The binder, a helical miniprotein of 92 residues, covered a patch of helical leucines with charged residues around its rim on the MOSC domain-containing protein from Rhabdothermincola.

Target: MTTAGGDRPEGTGGEDLLGVHLERIRQAPADHGIVELVVRRPAVDQREVLDEAQLDIASGLVGDSWSTRSSSRRPEGPDPDRQLTLVSARVMELLAGPRDRWPEAGDQLYVDLDLSEANLPPGSRLAIGETLIEITAQPHRGCAKFSRRFGADAVRLVNSPIGCALRLRGVNARVVRGGAIRRGDTISKA

Starting binder: SSEEELERELQRLLRRFLRIMRRYREAIRRGESEEVLEELEKEAKKTKREIEKVTKRLRKYSPERSELLMLLLNAFIAQIRRAIEDKRRRRR

The two are predicted to dock like this:
């Protein structure tokens, strides 16, 4: 068990496990965080962990399958308000455990940053190097694929009222200004 | 008081659950058998049920908080199930 702020954990003597983990998630950096993992999804069920990637206004994360998607609801192409997904690294530690399981979540950016709606309401902008992304209003919710990978109870947790407020499933964004991003880059409010 | 006794019992059960999860992580690191993981899963599920009974009796636990704790514990247990399924796939 890890602690926020570097102090000795209280989880063995005084707090329940739920409170410890929720507080750790809430204490993620609010303004200046870290990109912990970058994952490209070139095809169904394929995941590529990248040290460096390109963000593009038109295609999102370059080489990701988002840009080739279509549906009957959007015959004009993929939904720009779902172009890029971010998920909290602290949540992934909780739900997936070790980092090599994180790409199974299907998200592209795994960040140590407070993604809660209170911290990053829709329209908020984040800089990563020279790039700029904008949080969209399109909700990111647990679904059947997430359930198969993390279990039905993880879906209920991330879709619960507190799970939605903290955005435990993650958040959608769109690229406003393209460029290179790297694992380890600072991600900051702009 | 009986609330204080329930709180102490909850902390004891939560520490037991954490020990099971530590044993699980160690078992994975050491490449332990599917049978070892199945025993850990059984222990974790049993401990979760005991935790659930205690939280339902605690006045400080709302039904919503108890449900969220159970969802969290089940998410930890699901990690063990996935590890068991991974071992089964590798044998095929």
């Amino acid at each position: 068990m890890t602690t926020a702020g570097g102090d000795r954990p209280e989880g063995t003597g005084g707090e329940d496990l739920l409170g410890v983990h929720l507080e750790r998630i809430r204490q993620a950096p609010a303004d200046h965080g870290i990109v912990e993992l970058v994952v490209r999804r070139p095809a169904v069920d394929q995941r590529e962990v990248l040290d460096e990637a390109q963000l593009d206004i038109a295609s999102g994360l370059v080489g990701d399958s988002w840009s080739t998607r279509s549906s009957s609801r959007r015959p004009e192409g993929p939904d720009p308000d779902r172009q890029l997904t971010l998920v909290s690294a602290r949540v992934m530690e909780l739900l997936a455990g070790p980092r090599d399981r994180w790409p199974e979540a299907g998200d592209q950016l795994y960040v140590d940053l407070d993604l809660s709606e209170a911290n990053l309401p829709p329209g908020s902008r984040l800089a990563i190097g020279e790039t700029l992304i904008e949080i969209t209003a399109q909700p990111h919710r647990g679904c059947a694929k997430f359930s198969r990978r993390f279990g039905a109870d993880a879906v209920r947790l991330v879709n619960s009222p507190i799970g939605c407020a903290l955005r435990l499933r993650g958040v959608n964004a769109r690229v406003v200004r393209g460029g290179a991003i790297r694992r380890g880059d600072t991600i900051s409010k702009a | 008081s009986s609330e204080e006794e329930l709180e102490r019992e909850l902390q004891r059960l939560l520490r037991r659950f954490l020990r099971i999860m530590r044993r699980y992580r160690e078992a994975i690191r050491r490449g332990e058998s599917e049978e070892v993981l199945e025993e850990l899963e059984k222990e974790a599920k049993k401990t979760k049920r005991e935790i659930e009974k205690v939280t339902k009796r605690l006045r400080k636990y709302s039904p919503e908080r108890s449900e969220l704790l159970m969802l969290l514990l089940n998410a930890f247990i699901a990690q063990i199930r996935r590890a068991i399924e991974d071992k089964r796939r590798r044998r095929r």

The binder's third helix ran from target D16, L17 and L18, across L94, to R101 and the stretch from R149 to L157. Its first helix met D16 and L17. All structures and effects here were computed, not measured, with each effect based on how a model rated the interface. Each design was made from, and compared with, the best so far, called the parent.

## Design 1

Binder R65->F and R82->S were made together. R65 had formed a salt bridge with target D16 and touched L18, while R82 had lain against R149 and F150, hydrogen bonding to the R149 backbone. Predicted affinity was far lower. No reliable binding mode emerged; losing either arginine's polar contacts could have been responsible.

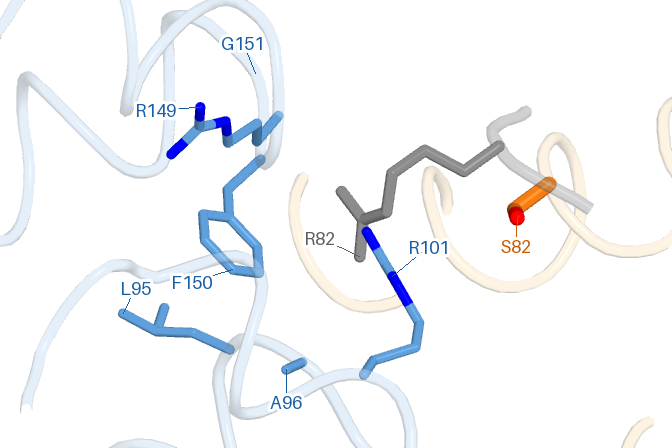
R82->S near target R101, R149 and F150, with the old side chain gray, the new one orange and target residues blue. Only one of the repeated predictions is pictured each time, with dashes for its possible hydrogen bonds; the discussion ignores those that don't recur across predictions.

## Design 2

E7->Q changed a first-helix residue with no steady target contact. The swap was expected to reduce affinity. Q7 only grazed target G13, and binder L69 lost touch with target L18, but the contacts offered no clear explanation.

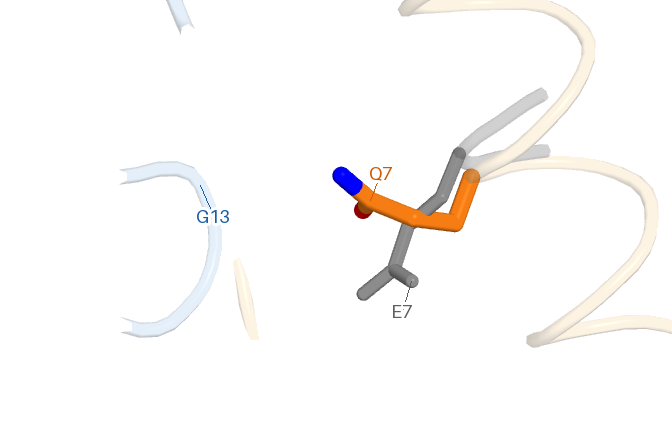
E7->Q beside target G13.

## Design 3

L69->V and A78->L altered the third helix, where L69 had rested on target L18 and A78 had brushed F150. Predicted affinity fell sharply, and the model could not place the binder with confidence. Valine may have been too short, or leucine too bulky; the two were not tested separately.

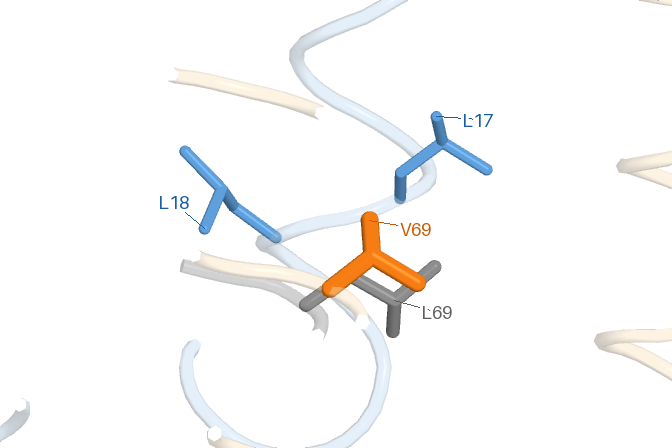
L69->V beside target L17 and L18.

## Design 4

L71->Y replaced a third-helix leucine lying against target D153, R156 and L157. This was expected to enhance affinity greatly, and the design became the parent. Tyrosine touched the same residues, so no new partner explained the gain. A side chain with a polar group may have suited the charged D153 and R156 better.

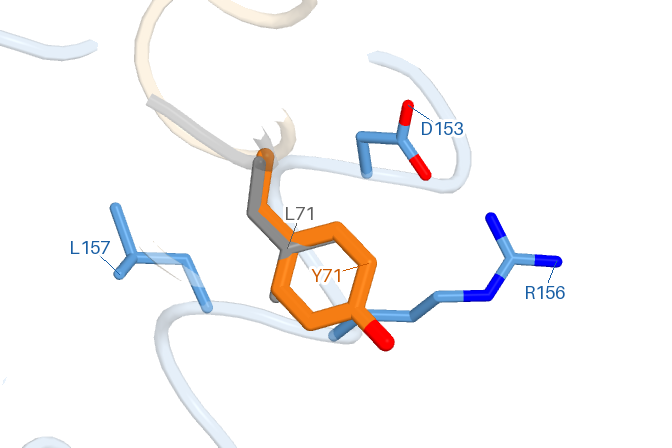
L71->Y among target D153, R156 and L157.

## Design 5

L72->D swapped a leucine nestled among target L17, L18, L94 and L157. Predicted affinity was much lower, with no dependable model of the complex. Burying a carboxylate among leucines would cost it its water and remove hydrophobic contact, which probably explained the loss.

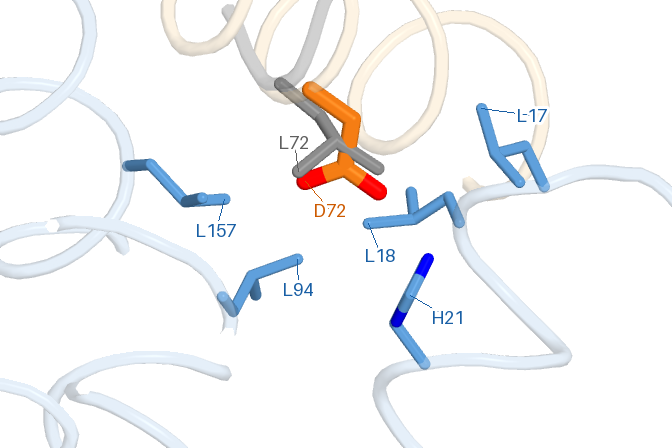
L72->D laid onto the parent's pose, with target L17, L18, H21, L94 and L157.

## Design 6

Q79->F replaced a glutamine that hydrogen bonded to the backbone of target L94 and L95. A large drop in affinity was predicted, and the binder's placement became uncertain. Phenylalanine cannot donate those bonds, so the backbone groups were probably left without a partner.

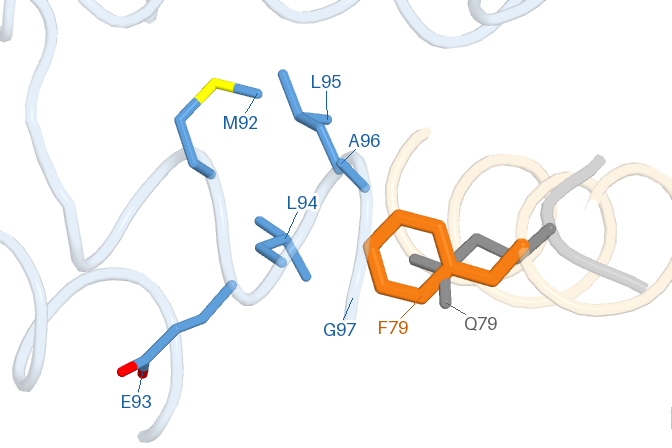
Q79->F near target L94, L95 and A96.

## Design 7

F76->H and Q79->L came together. F76 had touched target L17, H21 and L94, and Q79 had bonded to the L94 and L95 backbone. The pair was expected to reduce affinity severely. No trustworthy pose was found. Leucine, like phenylalanine, lacks the amide at 79, which could have accounted for the loss, though histidine's share was unknown.

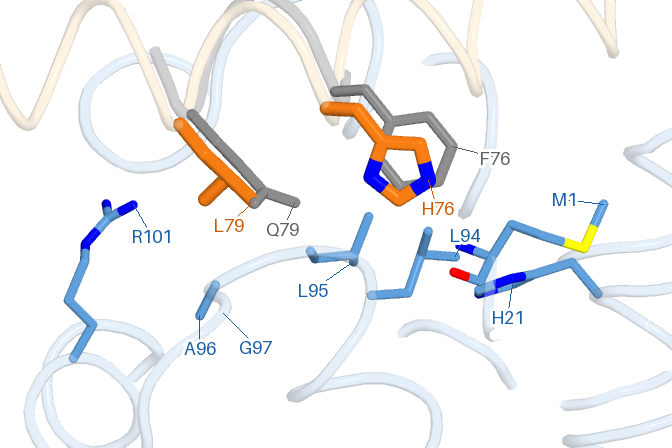
F76->H and Q79->L near target H21, L94 and L95.

## Design 8

L68->S shortened a third-helix residue in light contact with target L18, L157, S160 and I162. Predicted affinity was far lower. Serine still brushed L18 and L157, but the binder shifted. Its R82 gained backbone bonds to target L95 and F150 while losing a salt bridge to E104, and its Q79 and R65 lost their holds on L95 and L18, respectively. Hydrophobic bulk at 68 apparently helped seat the helix.

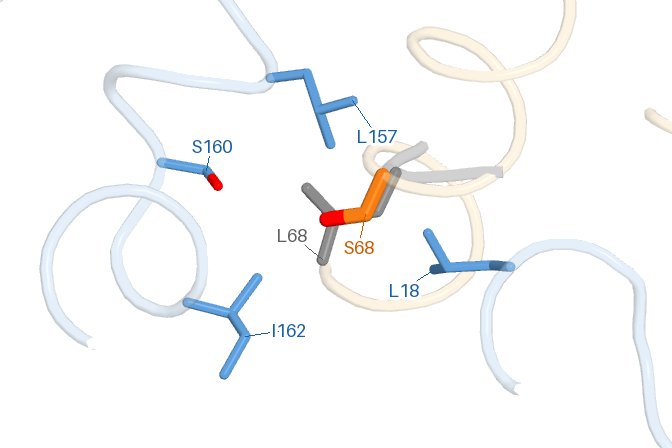
L68->S with target L18, L157, S160 and I162.

## Design 9

Y71->N exchanged the tyrosine that lay against target D153, R156 and L157. Predicted affinity was about the same, and Y71 stayed. Asparagine touched only D153 but hydrogen bonded to it, perhaps offsetting the smaller contact. This suggested that polar character mattered more here than a ring.

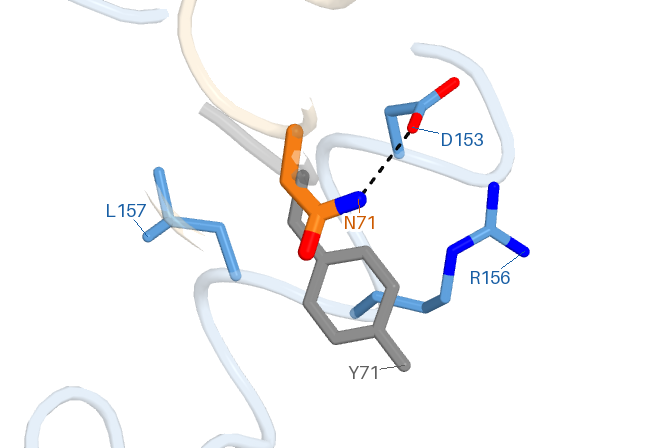
Y71->N with target D153, R156 and L157.

## Design 10

L14->Q and F76->Q were combined. First-helix L14 had touched target D16, and F76 had met L17, H21 and L94. Predicted affinity was higher, and both swaps entered the parent.

Q14 touched D16 and L17 and hydrogen bonded to the L17 backbone, while Q76 kept only L94. Binder F17 and L69 gained contact with target L17 as binder L72 lost it, and R82 lost its bridge to E104. The new backbone bond was a plausible cause, but this design alone could not apportion the gain.

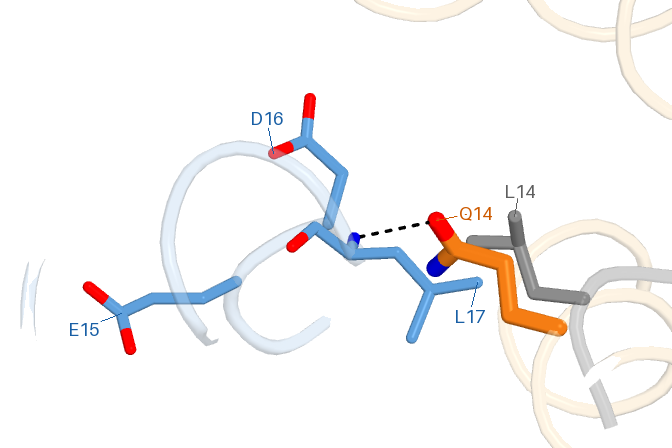
L14->Q beside target E15, D16 and L17.

## Design 11

L68->I changed the branching of a leucine now resting on target L18. Affinity was expected to change little, so L68 remained. Isoleucine met L18 and S160, and presumably supplied the bulk that serine had lacked.

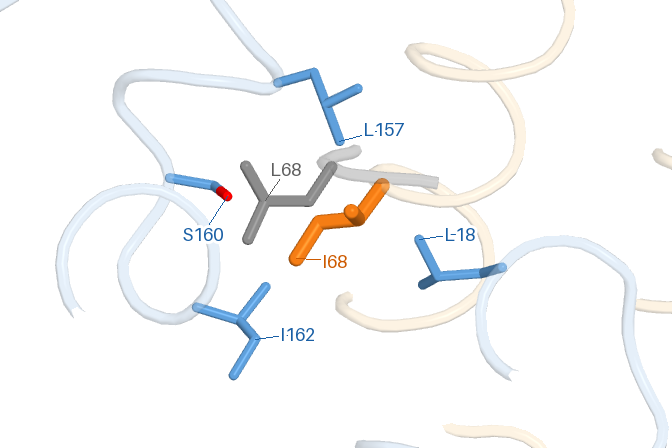
L68->I with target L18, L157, S160 and I162.

## Design 12

Q76->F restored the original residue in place of a glutamine touching target L94. Predicted affinity held level, and Q76 was kept. F76 made no steady contact, while binder L72 regained target L17 and R82 lost its bond to the L95 backbone. Since this reversal cost nothing evident, L14->Q probably supplied the gain in design 10.

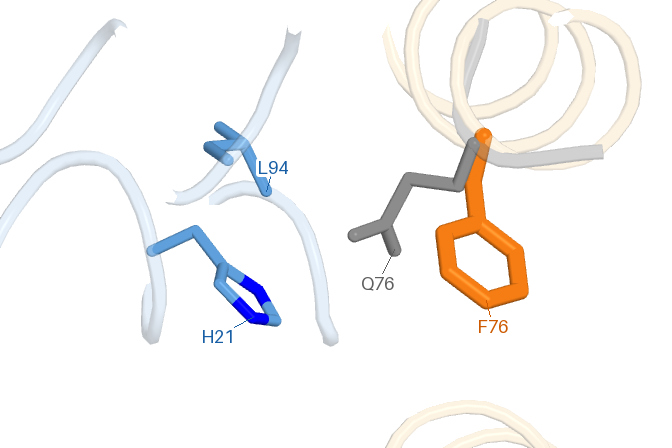
Q76->F near target H21 and L94.

## Design 13

L69->F enlarged a residue lying against target D16, L17 and L18. Predicted affinity was similar, leaving the parent in place. The ring kept these partners, while binder F17 lost contact with target L17. The site seemed to accept a larger hydrophobic group without rewarding it.

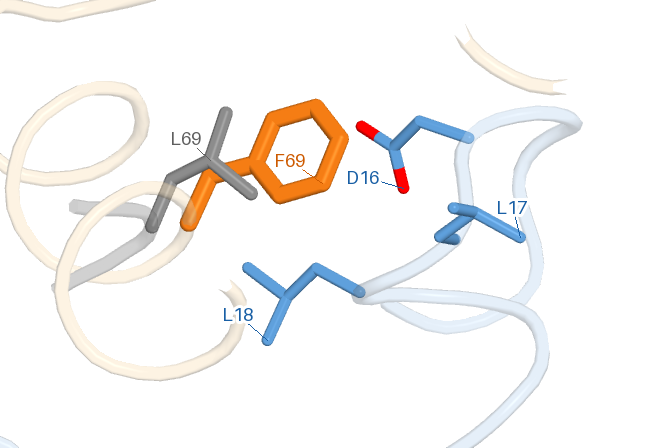
L69->F against target D16, L17 and L18.

## Design 14

Q11->M altered a first-helix residue that skimmed target E15. No real change in affinity was expected, and the swap was not adopted. Methionine touched E15 just as lightly, probably too peripheral to matter.

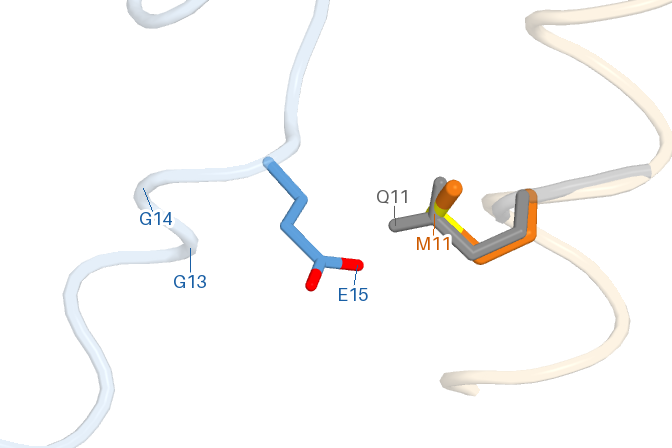
Q11->M near target G13, G14 and E15.

## Design 15

E7->M revisited a glutamate that still had no steady target contact. Predicted affinity was essentially unchanged, and E7 stayed. Methionine found no partner either, though binder L72 regained target L17. Charge loss alone therefore seemed a poor explanation for design 2, although the parents differed.

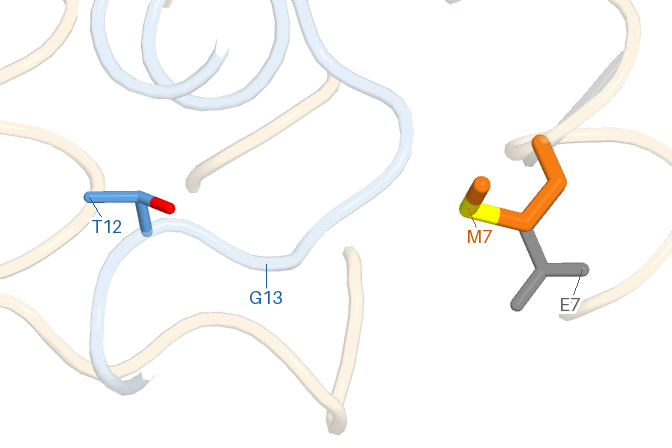
E7->M near target T12 and G13.

## What the predictions favored

Design 10 was the best overall, carrying L14->Q, L71->Y and F76->Q. Its interface was confidently modelled, and its predicted affinity was far higher than the starting binder's.

Final binder: SSEEELERELQRLQRRFLRIMRRYREAIRRGESEEVLEELEKEAKKTKREIEKVTKRLRKYSPERSELLMYLLNAQIAQIRRAIEDKRRRRR

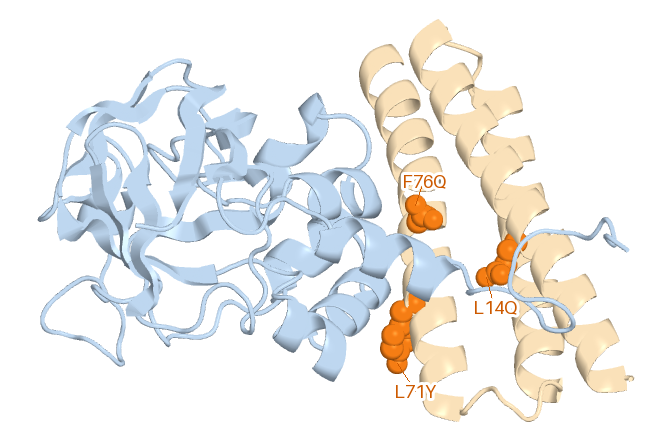
The final complex, with the target pale blue, the binder pale orange and side chains that differ from the start as orange spheres.

The predictions favored a hydrophobic center on the binder: leucine at 72 against the target's leucines, leucine or isoleucine at 68, and leucine or phenylalanine at 69. Around it they favored polar groups, with glutamine at 79 reaching the target's L94 and L95 backbone, glutamine at 14 reaching the L17 backbone, and tyrosine or asparagine at 71 beside D153. Binder positions 11 and 76 tolerated the alternatives tried singly.

Binder R65, paired with target D16, and R82, bonded to the backbone of L95, R149 and F150, looked worth keeping, although they were only replaced together. Binder Y61, N74 and D86 made polar contacts with target D16, D153 and R101, respectively, but went untested. The predictions argued against an acid at 72, serine at 68, a nonpolar residue at 79, the combination of L69->V with A78->L and, for unclear reasons, glutamine at 7.